Designing a nanobody against a Thermus response regulator

A phenylalanine on one strand of the target, a response regulator from Thermus, stands out at this site: it offers a binder both a hydrophobic ring and a backbone available for hydrogen bonding.

The target sequence, which may be one domain of the protein: MRWAWVVDDSPERYEVLGLFLQSRWGVEAVRFSPEVPEDFGEAWVVSLDYHLAGCTALEALKRLPPERLAGRLYVVHSTAGLEATLLEDWLRKQGLEVIRYPYTLIRMEVRPKRRLGRSGPVQPPG

The starting nanobody: QVQLQESGGGLVQPGGSLRLSCAASGTEYPPELLGWYRQAPGKERELVASISINKFLMYAESVEGRFTISRDNVKNTLYLQMNSLKPEDTAMYYCRDFEYNSWGQGTQVTVSS

Co-folded model of the target and the binder:
Amino acid sequence: MRWAWVVDDSPERYEVLGLFLQSRWGVEAVRFSPEVPEDFGEAWVVSLDYHLAGCTALEALKRLPPERLAGRLYVVHSTAGLEATLLEDWLRKQGLEVIRYPYTLIRMEVRPKRRLGRSGPVQPPG
Amino acid sequence: QVQLQESGGGLVQPGGSLRLSCAASGTEYPPELLGWYRQAPGKERELVASISINKFLMYAESVEGRFTISRDNVKNTLYLQMNSLKPEDTAMYYCRDFEYNSWGQGTQVTVSS
């Protein structure tokens, strides 16, 4: 199974990011987490925000062994221009395949289907 | 109009299993994207897993490998098989139809140590 990994501490982005990765690279499943994991496992594509809870993606990636970073595509989806450039440049210096695709562009290209419908009898709490 | 009703929650011991169900009604066609969310006391609601009609999957890393989302498009029912349950899985679990932004009432899962 071709997996992708989304690292972003904004949970409202997960649907859009997951749909984008499926559409663009044909991934069959997505893992999402608010932090950089210790190992991306078999992930074929990893999509990264820069600012995460507690640290930056760059700081977290620098703590990982280089072998855990190899063998996949990295997508930098951060919208912060300087920070996205720093992350992209560092990944390239590690010899990794990376592209920059800001979330604002992803959101414009990927539209989750929404319908006007009769709501169910219950709205979510709060 | 889509109506969602969850069932299958309860009290279990750590390491135990539960299977949640969500019956969807009020639509002629199976929903394109269905998912499970959970909300623990004092925390924000979080996506647990989702599944599209074409079997595209999304999982929170914290549950991947322990939870399995599935759907029956004939019965129009969404399932969540939860194995190896931990105290941190304790939450109210909600079914969502993403297209209509419709939610069920929730079913409580409590994992007591």
């Amino acid at each position: 199974m071709r997996w992708a990994w989304v690292v972003d501490d904004s949970p409202e982005r997960y649907e859009v990011l997951g749909l984008f990765l499926q559409s663009r690279w044909g991934v069959e499943a997505v893992r999402f987490s608010p932090e950089v994991p210790e190992d991306f496992g078999e992930a074929w594509v990893v999509s990264l925000d820069y600012h995460l809870a507690g640290c930056t993606a760059l700081e977290a990636l620098k703590r990982l062994p280089p072998e855990r970073l190899a063998g996949r595509l990295y997508v930098v989806h951060s919208t912060a221009g300087l920070e996205a450039t720093l992350l992209e440049d560092w990944l390239r210096k590690q010899g990794l395949e990376v592209i920059r695709y800001p979330y604002t562009l992803i959101r414009m290209e990927v539209r989750p289907k929404r319908r006007l419908g009769r709501s169910g009898p219950v709205q979510p709490p709060g | 109009q889509v109506q969602l009703q969850e069932s299958g929650g309860g009290l279990v011991q750590p390491g135990g299993s539960l299977r949640l169900s969500c019956a969807a009604s009020g639509t002629e066609y199976p929903p394109e994207l269905l998912g499970w969310y959970r909300q623990a006391p004092g925390k924000e609601r979080e996506l647990v897993a989702s599944i599209s009609i074409n079997k595209f999957l999304m999982y929170a890393e914290s549950v991947e490998g322990r939870f399995t989302i599935s759907r029956d498009n004939v019965k129009n029912t969404l399932y969540l098989q939860m194995n190896s349950l931990k105290p941190e899985d304790t939450a109210m679990y909600y079914c969502r139809d993403f297209e209509y932004n419709s939610w069920g009432q929730g079913t409580q899962v409590t994992v007591s140590s």

Numbering runs sequentially along each chain and follows no antibody scheme. All structures and outcomes here come from computation, not from measurement.

In the starting design, the binder's CDR2 pairs backbone to backbone with target Glu28, Val30 and that phenylalanine, Phe32. Its CDR3 lies along a basic stretch that includes target Lys113, Arg114 and Arg115. Each candidate makes substitutions in the baseline, the best binder so far, and is compared with it.

1. Problem: Binder Tyr100, in CDR3, rests against target Arg115, Leu116 and Gly117. What does Tyr100Glu do? Solution: The substitution is computed to be unfavorable. The glutamate finds no lasting partner, and binder Phe98 and Glu99 lose their backbone hydrogen bonds to target Arg114 and Arg115. An added negative charge apparently cannot replace the ring, even beside a basic stretch.

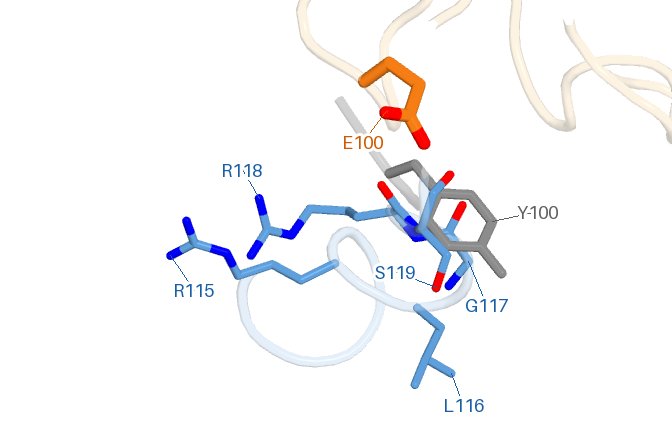
Tyr100Glu beside target Arg115, Leu116 and Gly117, with the old side chain gray, the new one orange and target residues blue. Only one of the repeated predictions is pictured each time, with dashes for its possible hydrogen bonds; the description keeps to bonds found in a majority of the models.

2. Problem: Tyr100His offers a different ring to target Arg115, Leu116 and Gly117. How does it fare? Solution: It comes out behind in the prediction. Histidine keeps no consistent contact, the binder shifts, and binder Tyr59 and Phe98 lose their links to target Trp3 and Arg114. A smaller, more polar ring may support CDR3 less well.

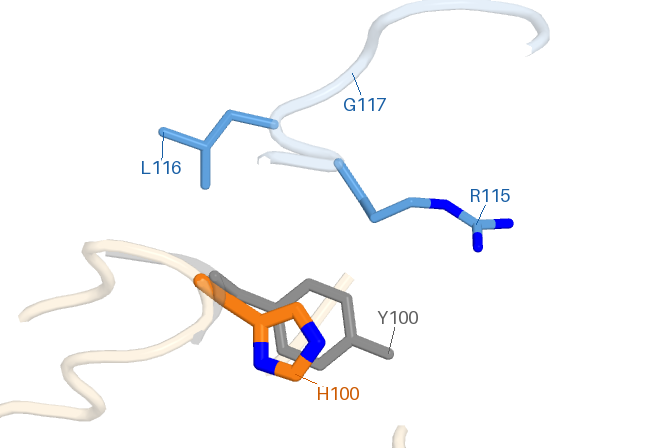
Tyr100His with target Arg115, Leu116 and Gly117.

3. Problem: Binder Phe56, in CDR2, sits between target Gly18 and Gln22 on a helix and target Glu28, Ala29 and Val30. What follows from Phe56Tyr? Solution: It is predicted to be strongly deleterious. The binder can no longer be placed reliably. Since tyrosine adds only a hydroxyl, this spot probably lacks the room or the hydrogen-bond partner for one.

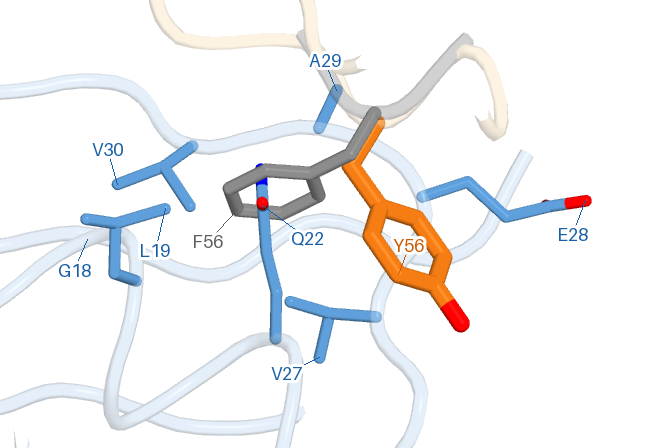
Phe56Tyr among target Gly18, Gln22, Glu28 and Val30.

4. Problem: Phe56Ala leaves a methyl group where the ring meets that same target helix and strand. What is the effect? Solution: The candidate comes out far behind in the prediction, with no dependable binding arrangement. Alanine is likely too small to fill the space and bury its nonpolar surface.

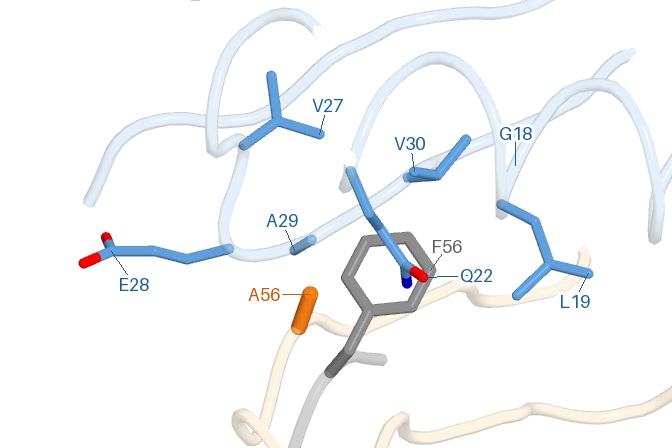
Phe56Ala among target Gly18, Gln22, Glu28 and Val30.

5. Problem: Binder Glu99, in CDR3, touches target Lys113 and forms a salt bridge and a backbone hydrogen bond with target Arg115. How does Glu99Thr compare? Solution: It is computed to be strongly unfavorable. Threonine only grazes target Arg114, and its CDR3 neighbors also lose contacts. A new salt bridge between binder Arg96 and target Glu15 does not compensate. The acidic side chain seems to hold the loop against the basic stretch.

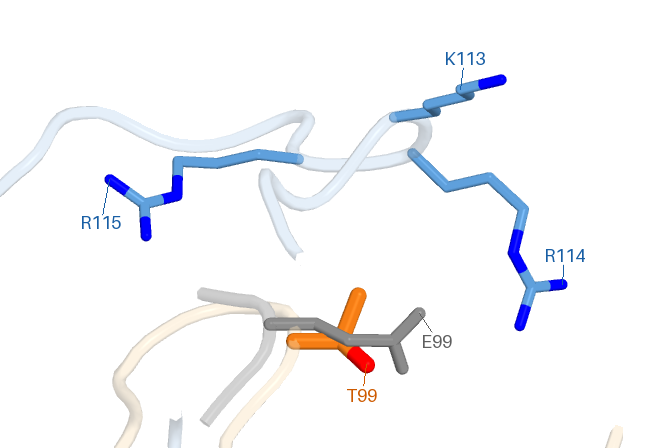
Glu99Thr with target Lys113, Arg114 and Arg115.

6. Problem: Binder Leu57, in CDR2, contacts target Met1 and Ala29 while its backbone pairs with target Glu28 and Val30. What happens with Leu57Ile? Solution: This isomer is predicted to be strongly deleterious, and the binder's placement becomes uncertain. Moving the branch next to the backbone may spoil the side chain's fit where the strands meet.

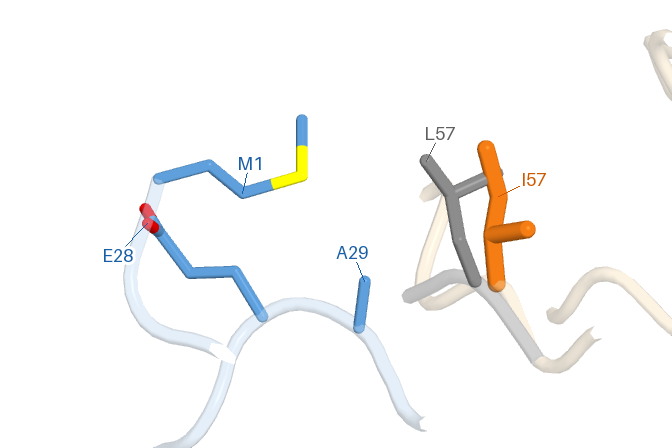
Leu57Ile with target Met1, Glu28 and Ala29.

7. Problem: In the binder's CDR2, Lys55 brushes target Glu28, and Phe56 lies between the target's helix and strand. What do Lys55Gly and Phe56Leu do together? Solution: The pair comes out ahead in the prediction and becomes the baseline. Binder Leu56 keeps target Gly18, Gln22 and Glu28 and trades Ala29 and Val30 for Leu19 and Val27. The binder shifts: its Tyr37 hydrogen-bonds to target Glu15, its Leu47 and Met58 reach target Tyr14 and Val30, and some CDR3 contacts lapse. Leucine may fit the groove better, or glycine may ease the turn, but their effects cannot be separated here.

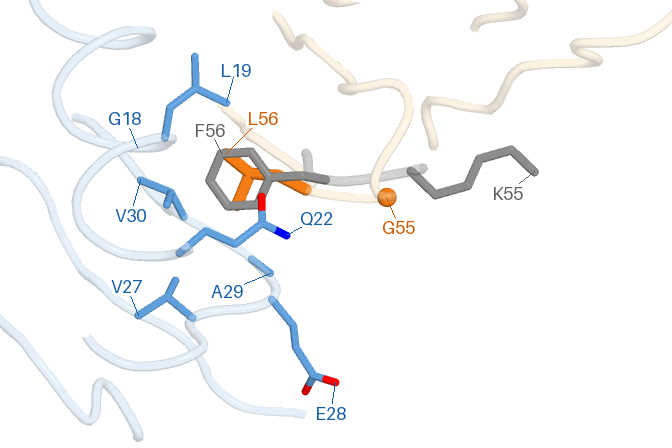
Lys55Gly and Phe56Leu with target Gly18, Leu19, Gln22, Val27 and Glu28.

8. Problem: Binder Glu99 now leans on target Arg114. What does the charge reversal Glu99Arg bring? Solution: It is computed to be unfavorable. The arginine has no stable target contact, the binder moves, and the baseline's salt bridge between binder Arg96 and target Glu15 disappears. Repulsion from the basic stretch is a plausible cause.

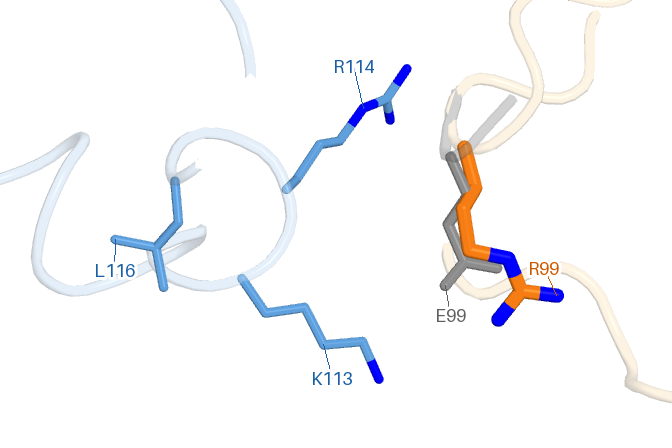
Glu99Arg with target Lys113, Arg114 and Leu116.

9. Problem: Binder Tyr29, in CDR1, also lies against target Arg114. How does Tyr29Gly fare? Solution: The substitution is predicted to be neutral and is not kept. Glycine hardly reaches that arginine, which suggests that the ring's contact contributes little.

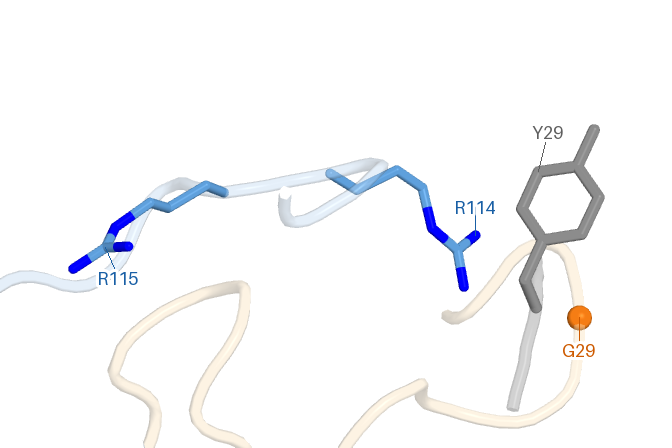
Tyr29Gly with target Arg114 and Arg115.

10. Problem: Binder Tyr29 contacts target Arg114, and binder Ser50, in CDR2, just reaches target Glu15. What comes of combining Tyr29Glu and Ser50Lys? Solution: The candidate comes out far behind in the prediction. No reliable complex emerges, although both new charges look complementary to the target. Lysine may be too long for the space around serine, but neither substitution is tested alone.

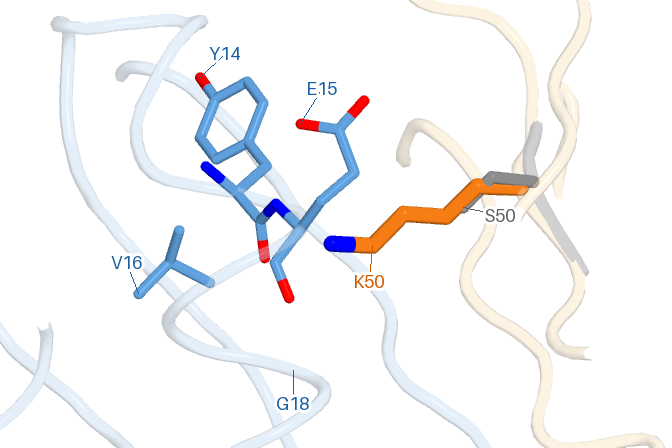
Ser50Lys, laid onto the baseline pose, with target Tyr14, Glu15, Val16 and Gly18.

11. Problem: Binder Met58, in CDR2, nestles among target Glu15, Gly18, Val30 and Phe32. What is the effect of Met58Asp? Solution: It is computed to be strongly unfavorable, leaving the binder without a well-defined position. Aspartate probably gives up hydrophobic packing while burying a negative charge near target Glu15.

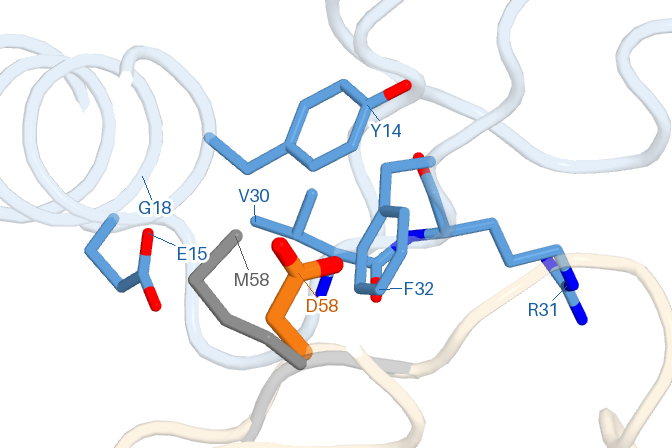
Met58Asp, laid onto the baseline pose, with target Glu15, Gly18, Val30 and Phe32.

12. Problem: In this baseline, binder Tyr100 touches target Arg115 and Arg118. What happens when Tyr100Phe removes its hydroxyl? Solution: The candidate comes out level in the prediction, and the baseline stays. Phenylalanine has no persistent target contact, so those contacts seem dispensable here. Given the earlier results for glutamate and histidine, a largely nonpolar ring may help shape the loop, although those candidates have a different baseline.

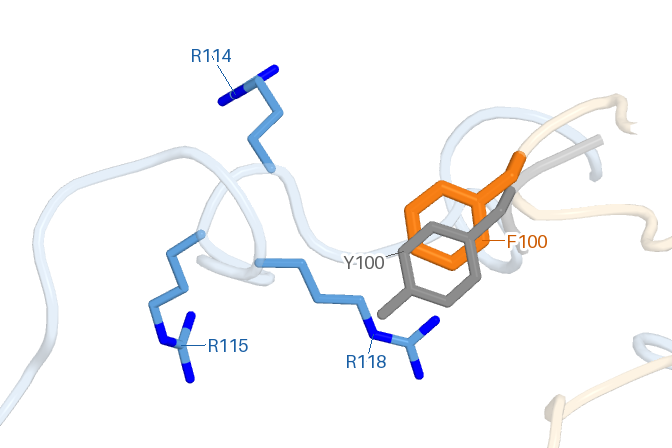
Tyr100Phe with target Arg114, Arg115 and Arg118.

13. Problem: Binder Ser50 and Asn54, both in CDR2, make glancing contact with target Glu15 and Gln22, respectively. How do Ser50Thr and Asn54Gln fare together? Solution: They are predicted to be strongly deleterious. The glutamine still skims target Gln22, but the threonine makes no lasting contact, and target Glu15 loses its hydrogen bond with binder Tyr37 and its salt bridge with binder Arg96. Threonine's extra methyl may disturb this polar cluster, though a role for the glutamine cannot be excluded.

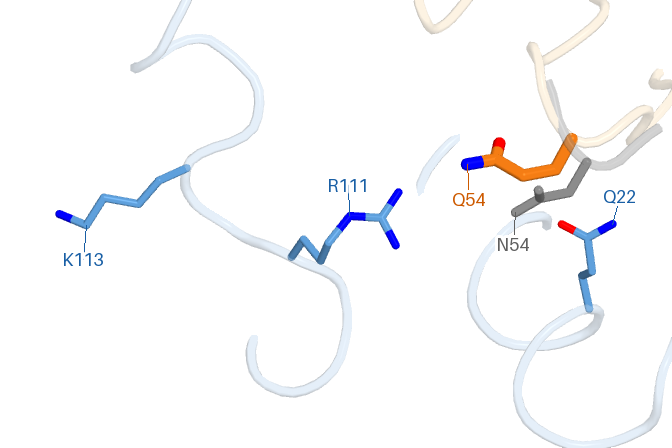
Asn54Gln with target Gln22, Arg111 and Lys113.

14. Problem: Met58Ile puts a branched side chain where the binder's methionine meets target Glu15, Gly18, Val30 and Phe32. What results? Solution: The substitution is computed to be favorable and joins the baseline. Isoleucine keeps all those partners except Gly18. Binder Leu33 and Phe98 gain contact with target Leu19 and Val16, while binder Tyr59 leaves target Trp3. A shorter, less flexible hydrophobic side chain may sit more comfortably on this patch.

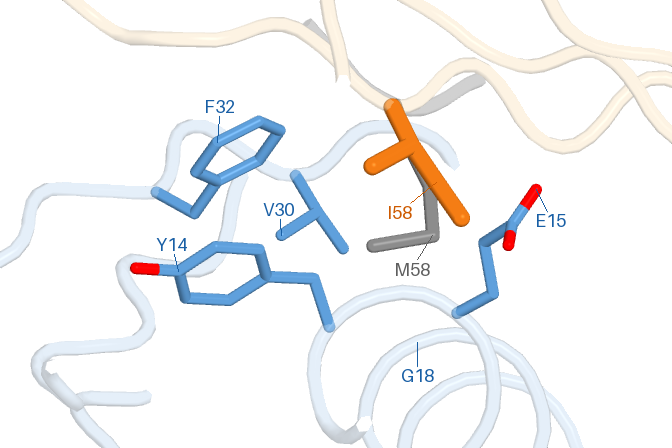
Met58Ile with target Glu15, Gly18, Val30 and Phe32.

15. Problem: Binder Ile58 contacts target Glu15, Val30 and Phe32. How does Ile58Leu compare? Solution: It is predicted to be neutral, so isoleucine stays. Leucine retains target Val30 and Phe32 but not Glu15, and binder Leu33 parts from target Leu19. Compact hydrophobic cover for the target strand appears to matter more than where the side chain branches.

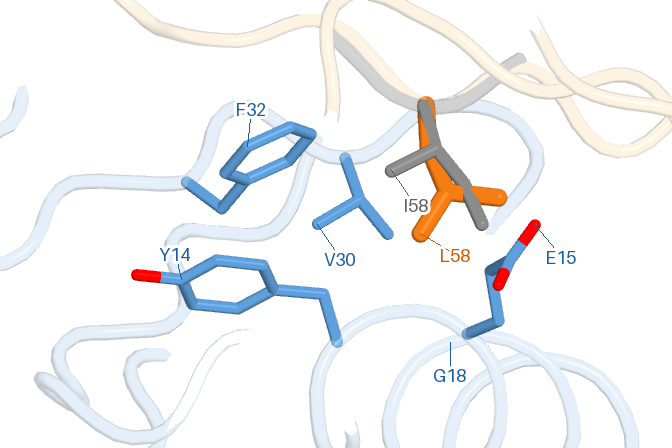
Ile58Leu with target Glu15, Val30 and Phe32.

16. Problem: Binder Leu57 still touches target Met1 and Ala29 and pairs with the backbone of target Glu28 and Val30. What does Leu57Phe do? Solution: This candidate comes out far behind in the prediction and yields no trustworthy placement. Together with the isoleucine result, this suggests that the position depends on leucine's shape as well as its hydrophobicity.

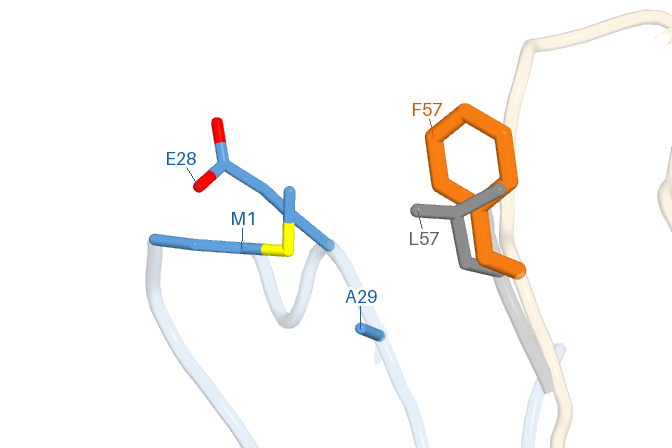
Leu57Phe with target Met1, Glu28 and Ala29.

17. Problem: Binder Asn54 lightly contacts target Gln22. What follows from Asn54Phe? Solution: It is computed to be unfavorable. The ring makes the same faint contact, and binder Tyr59 regains target Trp3. The contacts do not explain this outcome.

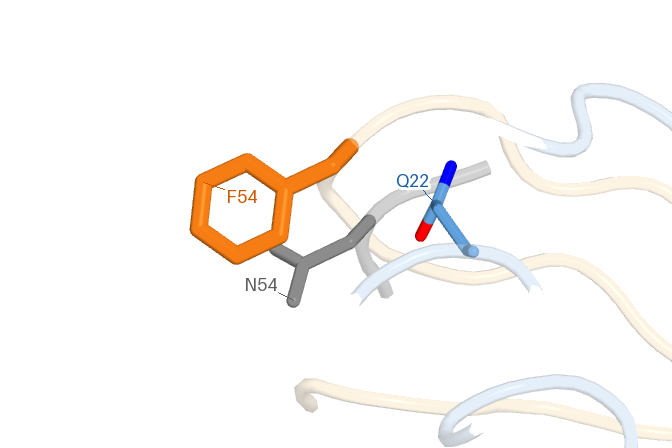
Asn54Phe with target Gln22.

18. Problem: Binder Phe98, in CDR3, rests on target Glu15 and Val16. How does Phe98Trp fare? Solution: It is predicted to be beneficial and is carried forward. Tryptophan keeps target Glu15, gives up Val16 and reaches Leu19, Val110 and Pro112. The larger ring probably helps by spanning nonpolar surfaces on the target's helix and a neighboring loop.

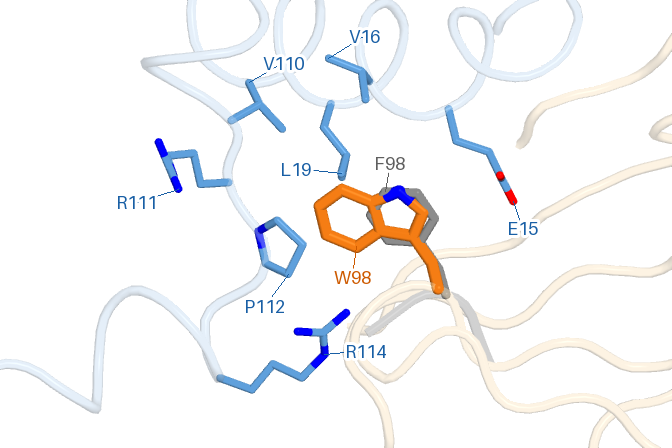
Phe98Trp with target Glu15, Val16, Leu19, Val110 and Pro112.

The best design overall carries Lys55Gly, Phe56Leu, Met58Ile and Phe98Trp. It comes out far ahead of the start in the prediction, with a confidently modelled interface.

Its sequence: QVQLQESGGGLVQPGGSLRLSCAASGTEYPPELLGWYRQAPGKERELVASISINGLLIYAESVEGRFTISRDNVKNTLYLQMNSLKPEDTAMYYCRDWEYNSWGQGTQVTVSS

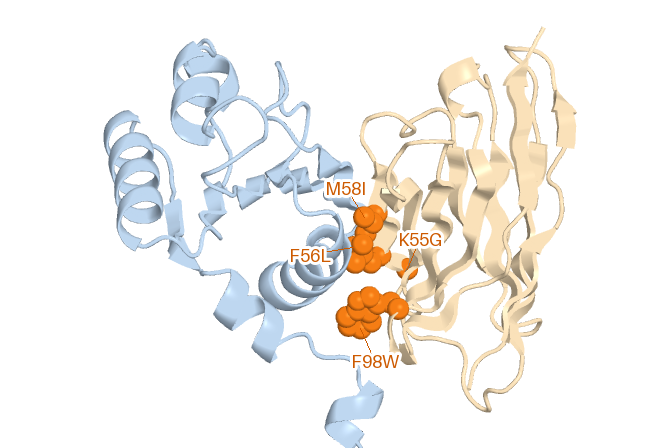
The whole final complex, with the target pale blue, the binder pale orange and the side chains that differ from the start as orange spheres.

The predictions favor a binder whose Leu57, Tyr59 and Glu61 pair with the backbone of target Glu28, Val30 and Phe32, with a salt bridge from binder Glu64 to target Arg31 alongside. They favor leucine at binder position 57, isoleucine or leucine at 58, and leucine at 56, which is tested only with glycine at 55. In the best model, target Glu15 has polar partners in binder Tyr37, Ser50 and Arg96. In the binder's CDR3, the preferences are for tryptophan at 98, glutamate at 99, and tyrosine or phenylalanine at 100.

The binder choices that the predictions disfavor are tyrosine or alanine at 56, isoleucine or phenylalanine at 57, aspartate at 58, phenylalanine at 54, threonine or arginine at 99, and glutamate or histidine at 100. Enlarging binder Ser50 beside target Glu15 also looks risky, although that evidence comes only from paired substitutions.